Designing a minibinder for a putative pterin-4-alpha-carbinolamine dehydratase

The binder covers a patch of this putative dehydratase made up of one face of a helix, a neighbouring strand and nearby loops. The patch mixes aromatic and aliphatic side chains with polar and charged ones. Every structure and binding verdict here comes from computation, not experiment.

Target sequence: MVAQLTDEQRKAALAGLSDWEYDGKRDAISRSFKFADFTEAFAFMTRVALHAEKADHHPEWFNVYSRVDITLTTHDAGDSGGLSQRDIDLAQIIESFV

Starting 71-residue binder: QSDEDVVRHFPKEDQEKALKFAKEFKEKHKDKGGLRLIAAIKQEDKDGNMYILFIFVDENYVPYFGLLRLN

Structure prediction before any mutation:
């Protein structure tokens, strides 16, 4: 069982993640990352995957050539899923790579 | 982390295909000490072909990659 962030906690956390877009219907955050080419996108995805495994938390993601789209939300936070501290922590780790 | 957790965000049809692929991939590499699935990423190439890119690791965190074409 993972705690869903309160409105106050979410607002505070997202102040430090200004490049991420919040989706209130899903209670999720998303960001698109654009790289010079597929080589750089592949390296980025591999790095994120290894850190996600270490964090025991996996993103929803999609890749088109040099672009990687990442969405973070926690399926077992609250009753129907939502944003948790796991999402915030992983977003901050991902930010450190770019 | 279960394989189901890694693929949970896919549509149900794609989850089934991904789990089958991961199971078969792990079986093919069983002699190498076993693999864990750590990522499944839906991918589109320049021509619009759809794939799932799989990333596995062995016990030493050496990565292995698999690719499943969806269309």
């Amino acid at each position: 069982m993972v705690a869903q962030l309160t409105d106050e906690q979410r607002k505070a956390a997202l102040a430090g993640l200004s490049d991420w877009e919040y989706d209130g219907k899903r209670d999720a955050i998303s960001r698109s990352f654009k790289f010079a080419d597929f080589t750089e996108a592949f390296a980025f995805m591999t790095r994120v995957a290894l850190h996600a495994e270490k964090a025991d938390h996996h993103p929803e993601w999609f890749n088109v050539y040099s672009r990687v789209d990442i969405t973070l939300t926690t399926h077992d936070a609250g009753d129907s899923g939502g944003l948790s501290q796991r999402d915030i922590d992983l977003a901050q780790i991902i930010e450190s790579f770019v | 982390q279960s394989d189901e957790d890694v693929v949970r965000h896919f549509p149900k049809e794609d989850q089934e295909k991904a789990l089958k692929f991961a199971k078969e991939f792990k079986e093919k590499h069983k002699d190498k000490g076993g693999l864990r699935l750590i990522a499944a990423i839906k991918q589109e190439d320049k021509d619009g072909n759809m794939y799932i890119l799989f990333i596995f690791v062995d016990e030493n965190y050496v990565p292995y990659f698999g690719l499943l074409r969806l269309n």

Each step mutates the current lead, the best design so far, beginning with this binder.

Step 1. Problem: Phenylalanine 65 to tyrosine comes with arginine 69 to lysine, both in the binder's third strand. Phe65 rests on target Phe42, while Arg69 has no steady partner. Is the predicted effect on binding a gain, a loss or neutral? Solution: A gain, and this variant becomes the current lead. Tyr65 keeps the aromatic contact and adds a hydrogen bond to target Thr46, while Lys69 stays unengaged. The new hydroxyl is the likely cause, though neither mutation is tested alone.

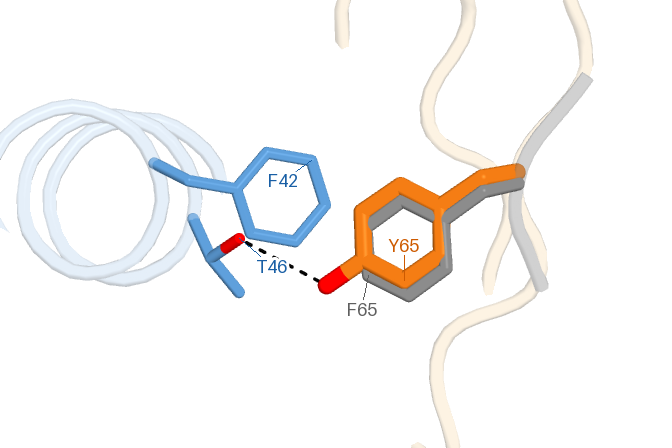
Phenylalanine 65 to tyrosine beside target Phe42 and Thr46, with the old side chain gray, the new one orange and target residues blue. Here and below, any dashes link polar atoms that lie close in one sampled model; some don't hold up in repeat predictions, and the text doesn't count them.

Step 2. Problem: In the first strand, alanine 39 to valine comes with alanine 40 to leucine. Ala39 lies against target Trp61, which Ala40 only grazes. Would this swap improve predicted binding? Solution: No, it is a large setback, with no reliable bound structure. There may be too little room for bigger side chains at one or both positions.

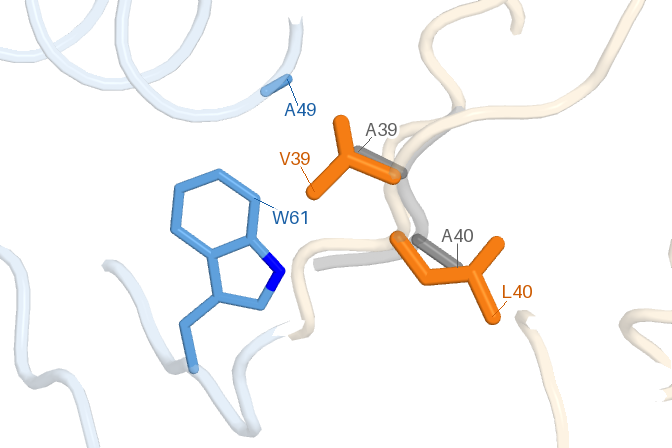
Alanine 39 to valine and alanine 40 to leucine, overlaid on the earlier design's pose near target Ala49 and Trp61.

Step 3. Problem: Further along that strand, isoleucine 41 to valine joins lysine 42 to glutamine. Ile41 contacts target Met45, Trp61 and Phe62; Lys42 touches Phe62 and pairs its backbone with that of target Asn63. Is the variant expected to hold more firmly? Solution: No, less firmly. All those contacts survive, and Gln42 adds a backbone hydrogen bond with Trp61, so the contacts do not explain the drop. The shorter valine may fill its hydrophobic site less well.

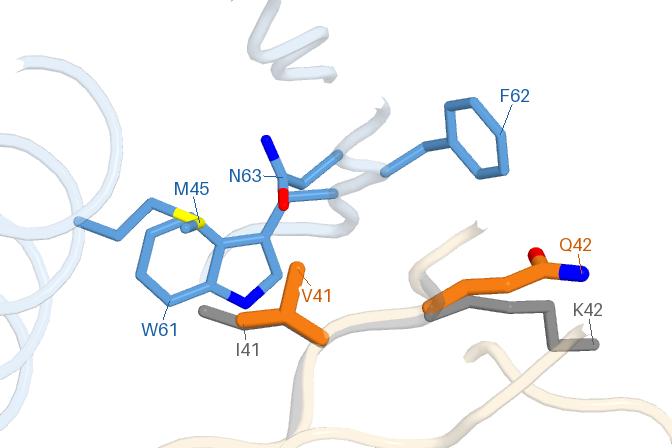
Isoleucine 41 to valine and lysine 42 to glutamine, with target Met45, Trp61, Phe62 and Asn63.

Step 4. Problem: Glutamine 43 to isoleucine, in the first strand, accompanies tyrosine 61 to phenylalanine, in the third. Gln43 touches and hydrogen-bonds to target Asn63; Tyr61 brushes target Leu50 and Lys54. Does the prediction show a gain, a loss or neither? Solution: A loss. Ile43 contacts target Phe38 and Asn63, and Phe61 settles on target Leu50, Glu53 and Lys54. Binder Glu44 gains a backbone hydrogen bond with target Tyr65 but leaves target Phe62. Losing the side-chain bond to Asn63 may outweigh the extra packing.

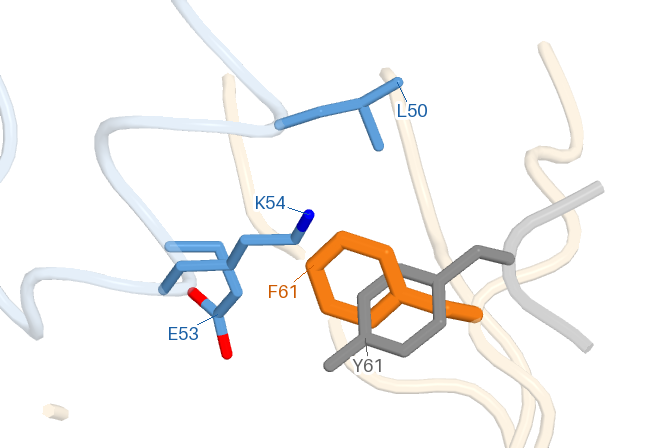
Tyrosine 61 to phenylalanine beside target Leu50, Glu53 and Lys54.

Step 5. Problem: Glutamine 1 to valine is paired with alanine 39 to arginine. At the chain's tip, Gln1 touches target Asp56 and His58, hydrogen-bonding to the latter; Ala39 meets target Trp61. Would this replacement improve modelled binding? Solution: No, it is a major setback, and the binder cannot be placed with confidence. As in step 2, Ala39 has grown, which suggests crowding without proving it.

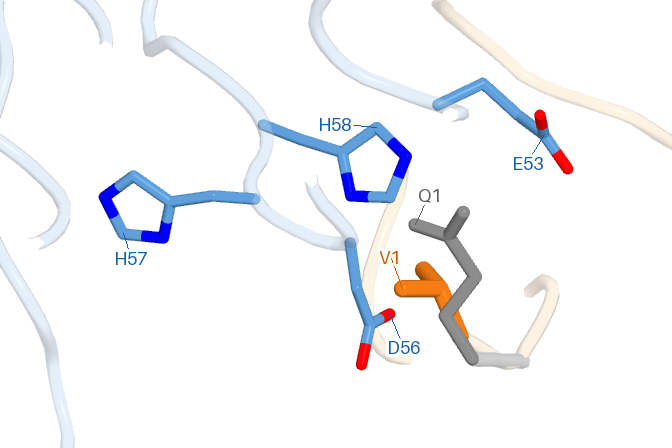
Glutamine 1 to valine, overlaid on the earlier design's pose near target Glu53, Asp56, His57 and His58.

Step 6. Problem: Isoleucine 38 to glutamine, in the first strand, comes with leucine 53 to valine, in the second. Ile38 covers target Ala49, Leu50 and Glu53, and Leu53 meets target Phe42. Is a firmer hold predicted? Solution: No, a much weaker one, with no trustworthy bound arrangement. Glutamine may fit poorly against the helix, or valine may fall short of Phe42.

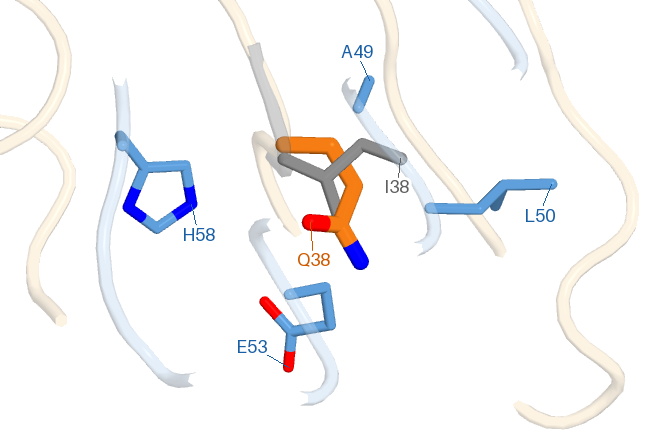
Isoleucine 38 to glutamine with target Ala49, Leu50, Glu53 and His58.

Step 7. Problem: The only mutation is glutamine 1 to methionine, replacing the binder's terminal contact with target Asp56 and His58. Is the computed effect a gain, a loss or neutral? Solution: Neutral, so the current lead stays. Met1 touches both residues without the hydrogen bond to His58, and binder Glu44 leaves target Val64. That hydrogen bond appears dispensable.

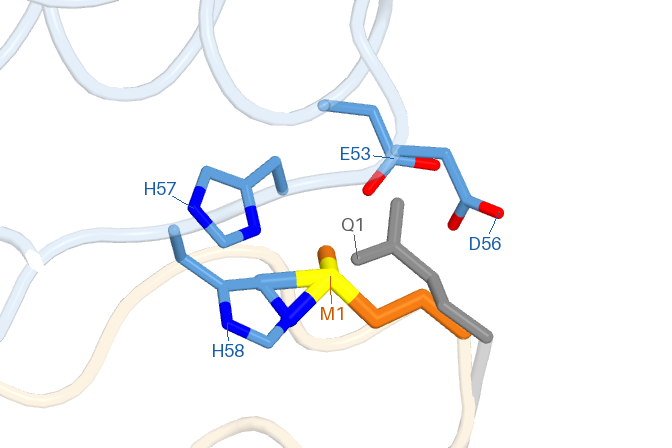
Glutamine 1 to methionine near target Asp56 and His58.

Step 8. Problem: Glutamine 1 to arginine puts a positive charge at the same tip, beside target Asp56 and His58. Would it improve predicted binding? Solution: No, it is a lateral change. Arg1 trades His58 for salt bridges with target Glu53 and Asp56, while binder Lys46 loses target Tyr65. Salt bridges from a chain end may bring little because they compete with water.

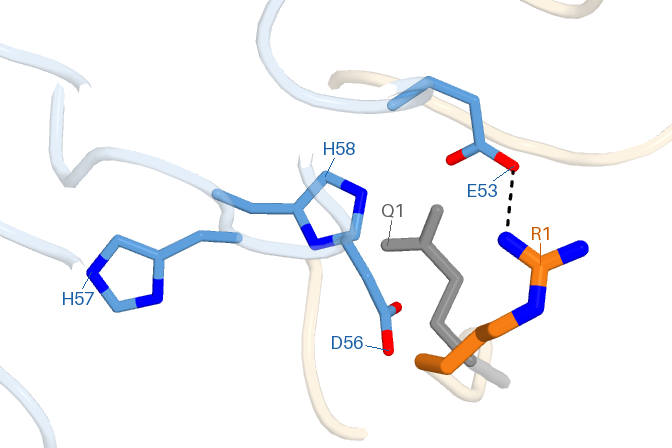
Glutamine 1 to arginine near target Glu53, Asp56 and His58.

Step 9. Problem: Lysine 46 to valine alters a binder loop residue that leans on target Tyr65. Is the modelled grip any firmer? Solution: No, about the same. Val46 keeps the contact and adds a hydrogen bond through its backbone, suggesting that lysine's length and charge are not needed here.

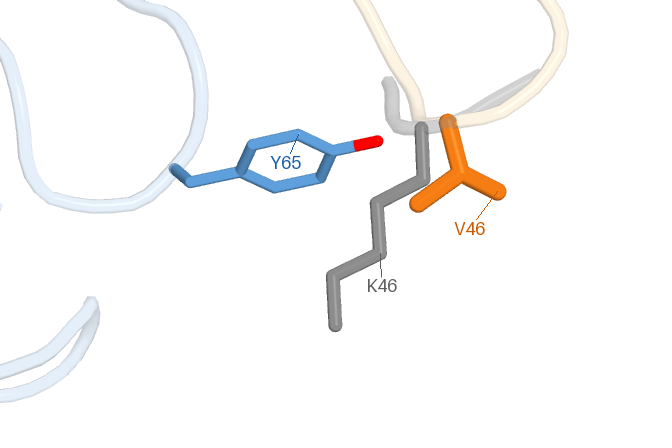
Lysine 46 to valine beside target Tyr65.

Step 10. Problem: Isoleucine 38 to phenylalanine joins tyrosine 61 to lysine. Ile38 sits on target Ala49, Leu50 and Glu53, and Tyr61 skims target Leu50 and Lys54. Is a gain, a loss or no change predicted? Solution: A large loss, with no dependable model of the complex. The ring may crowd the helix, or the new lysine may repel target Lys54.

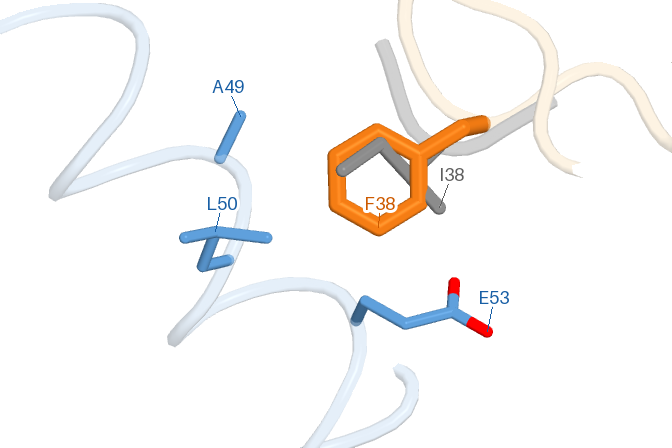
Isoleucine 38 to phenylalanine with target Ala49, Leu50 and Glu53.

Step 11. Problem: Alanine 40 to phenylalanine accompanies isoleucine 41 to methionine. Ala40 hardly reaches target Trp61, whereas Ile41 nestles among target Met45, Trp61 and Phe62. Would the exchange improve computed binding? Solution: No, it is a severe setback. Phe40 makes a backbone hydrogen bond to Trp61, but Met41 and binder Glu44 both lose Phe62. Either mutation could be disturbing the fit between the strands.

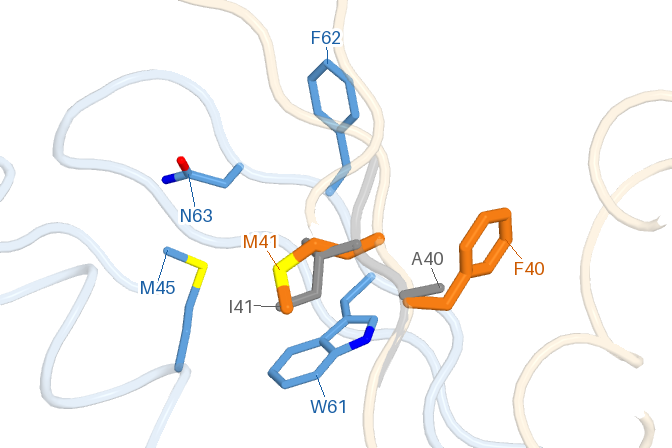
Alanine 40 to phenylalanine and isoleucine 41 to methionine, with target Met45, Trp61, Phe62 and Asn63.

Step 12. Problem: Proline 11 to serine changes a binder loop residue with no lasting target contact. Is the binder expected to hold more firmly? Solution: No, about as firmly as before. Ser11 also has no steady partner, and any added flexibility seems to matter little.

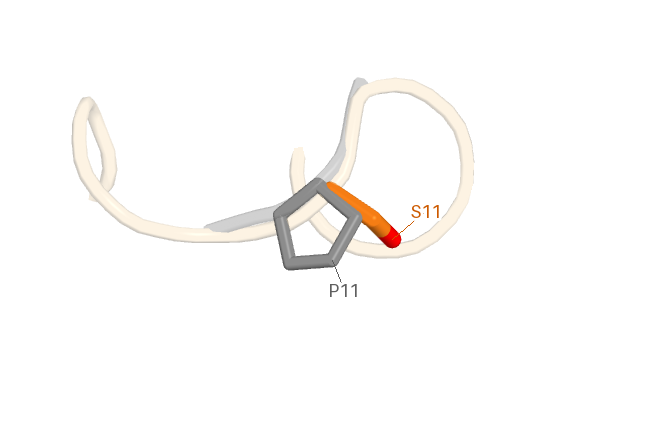
Proline 11 to serine, with no target residue close enough to draw.

Step 13. Problem: Valine 6 to histidine changes a residue in the binder's first helix that touches target His58. Is the predicted result a gain, a loss or neutral? Solution: A gain, and His6 is carried into the current lead. It still contacts His58, while the backbone of binder Asp5 now hydrogen-bonds to that residue and binder Tyr61 rests on target Lys54. The flat, polar ring may seat this helix better than valine does.

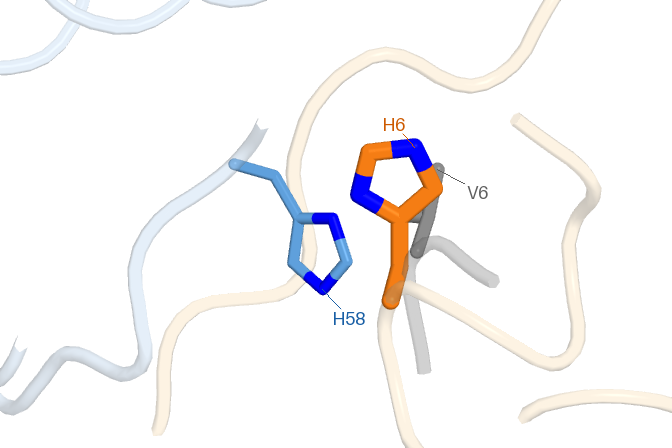
Valine 6 to histidine beside target His58.

Step 14. Problem: Lysine 46 to methionine comes with tyrosine 65 to glutamine. Binder Lys46 touches target Tyr65; the binder's own Tyr65 contacts target Phe42 and hydrogen-bonds to target Thr46. Would this swap improve predicted binding? Solution: No, it is a setback. Met46 keeps its contact and adds a backbone hydrogen bond. Gln65 reaches Phe42 but loses the Thr46 bond, and binder Tyr61 leaves target Lys54. Since position 46 tolerates valine, removing the tyrosine is the likelier cause.

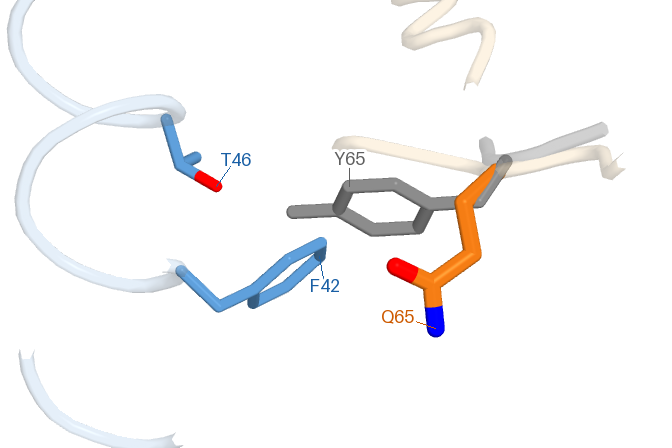
Tyrosine 65 to glutamine beside target Phe42 and Thr46.

Step 15. Problem: Isoleucine 41 to phenylalanine alone changes the binder residue lodged among target Met45, Trp61 and Phe62. Is a firmer hold predicted? Solution: No, a far weaker one. Phe41 keeps Met45 and Trp61 but trades Phe62 for target Asn63. Binder Met50 picks up Phe62 as binder Glu44 loses it, and binder Tyr65 loses its bond to target Thr46. The ring seems too bulky and probably displaces neighbouring contacts.

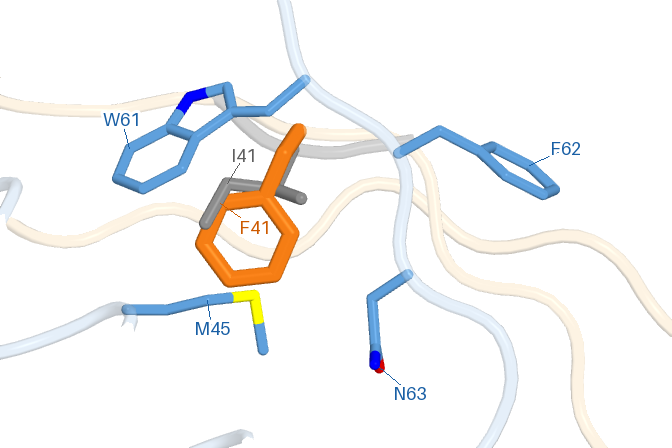
Isoleucine 41 to phenylalanine with target Met45, Trp61, Phe62 and Asn63.

Step 16. Problem: In the first strand, arginine 36 to aspartate joins lysine 42 to arginine. Arg36 forms a salt bridge with target Glu53; Lys42 touches target Phe62 and pairs backbones with target Asn63. Is the modelled effect a gain, a loss or neutral? Solution: A large loss. Arg42 preserves lysine's contacts, binder Met50 gains Phe62 and binder Glu44 loses target Val64. Asp36 places a negative charge beside Glu53, and turning attraction into repulsion probably does most of the harm.

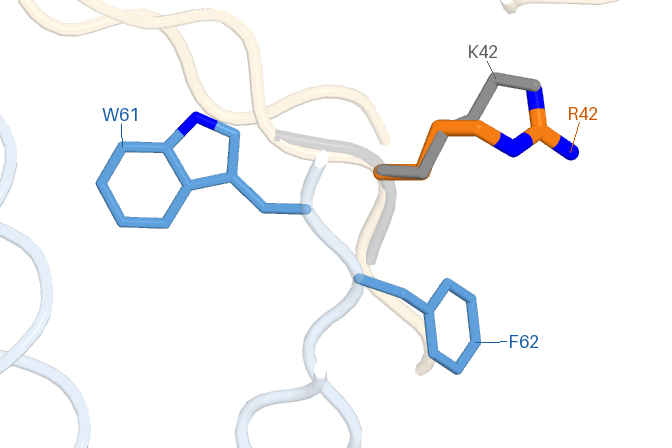
Lysine 42 to arginine near target Trp61 and Phe62.

Step 17. Problem: Isoleucine 38 to serine accompanies lysine 42 to asparagine. Ile38 covers target Ala49, Leu50 and Glu53, while Lys42 meets target Phe62 and Asn63. Would this replacement improve predicted binding? Solution: No, it is a lateral change and is not kept. Ser38 hydrogen-bonds to the backbone of Ala49, and Asn42 retains lysine's contacts while adding a backbone bond with target Trp61. Binder Ile55 and Val57 now reach Ala49 and Glu53 respectively, though binder Gln1 loses a bond to the backbone of target Asp56. These new contacts may make up for isoleucine's packing.

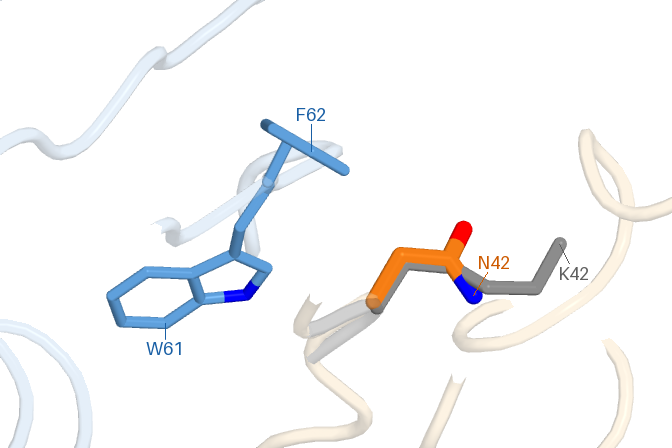
Lysine 42 to asparagine near target Trp61 and Phe62.

The best design is the one from step 13, carrying valine 6 to histidine, phenylalanine 65 to tyrosine and arginine 69 to lysine. It is predicted to bind far better than the starting binder, and its interface is modelled with confidence.

Final sequence: QSDEDHVRHFPKEDQEKALKFAKEFKEKHKDKGGLRLIAAIKQEDKDGNMYILFIFVDENYVPYYGLLKLN

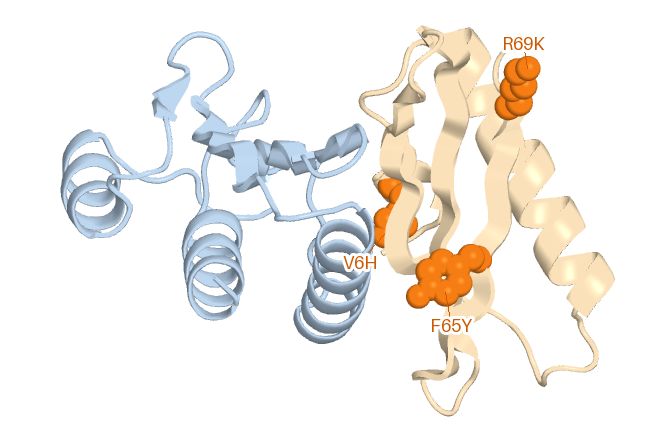
The whole final complex, with the target pale blue, the binder pale orange and side chains that differ from the start as orange spheres.

The predictions favor a binder whose first strand pairs with the target's backbone at Asn63 and sets isoleucine 41 among target Met45, Trp61 and Phe62. Around that core they favor tyrosine 65 spanning target Phe42 and Thr46, histidine 6 against target His58, and a positive residue at 36 facing target Glu53. Paired mutations also suggest keeping alanines 39 and 40 small, glutamine 43 for its hydrogen bond, leucine 53 against target Phe42, and tyrosine 61 near target Lys54.

Binder positions 1, 11 and 46 accept some variation, as do 38 and 42 when changed together to serine and asparagine. The predictions chiefly warn against a bulky ring at 41 and, less directly, against larger residues at 38 to 40 or a negative charge facing target Glu53.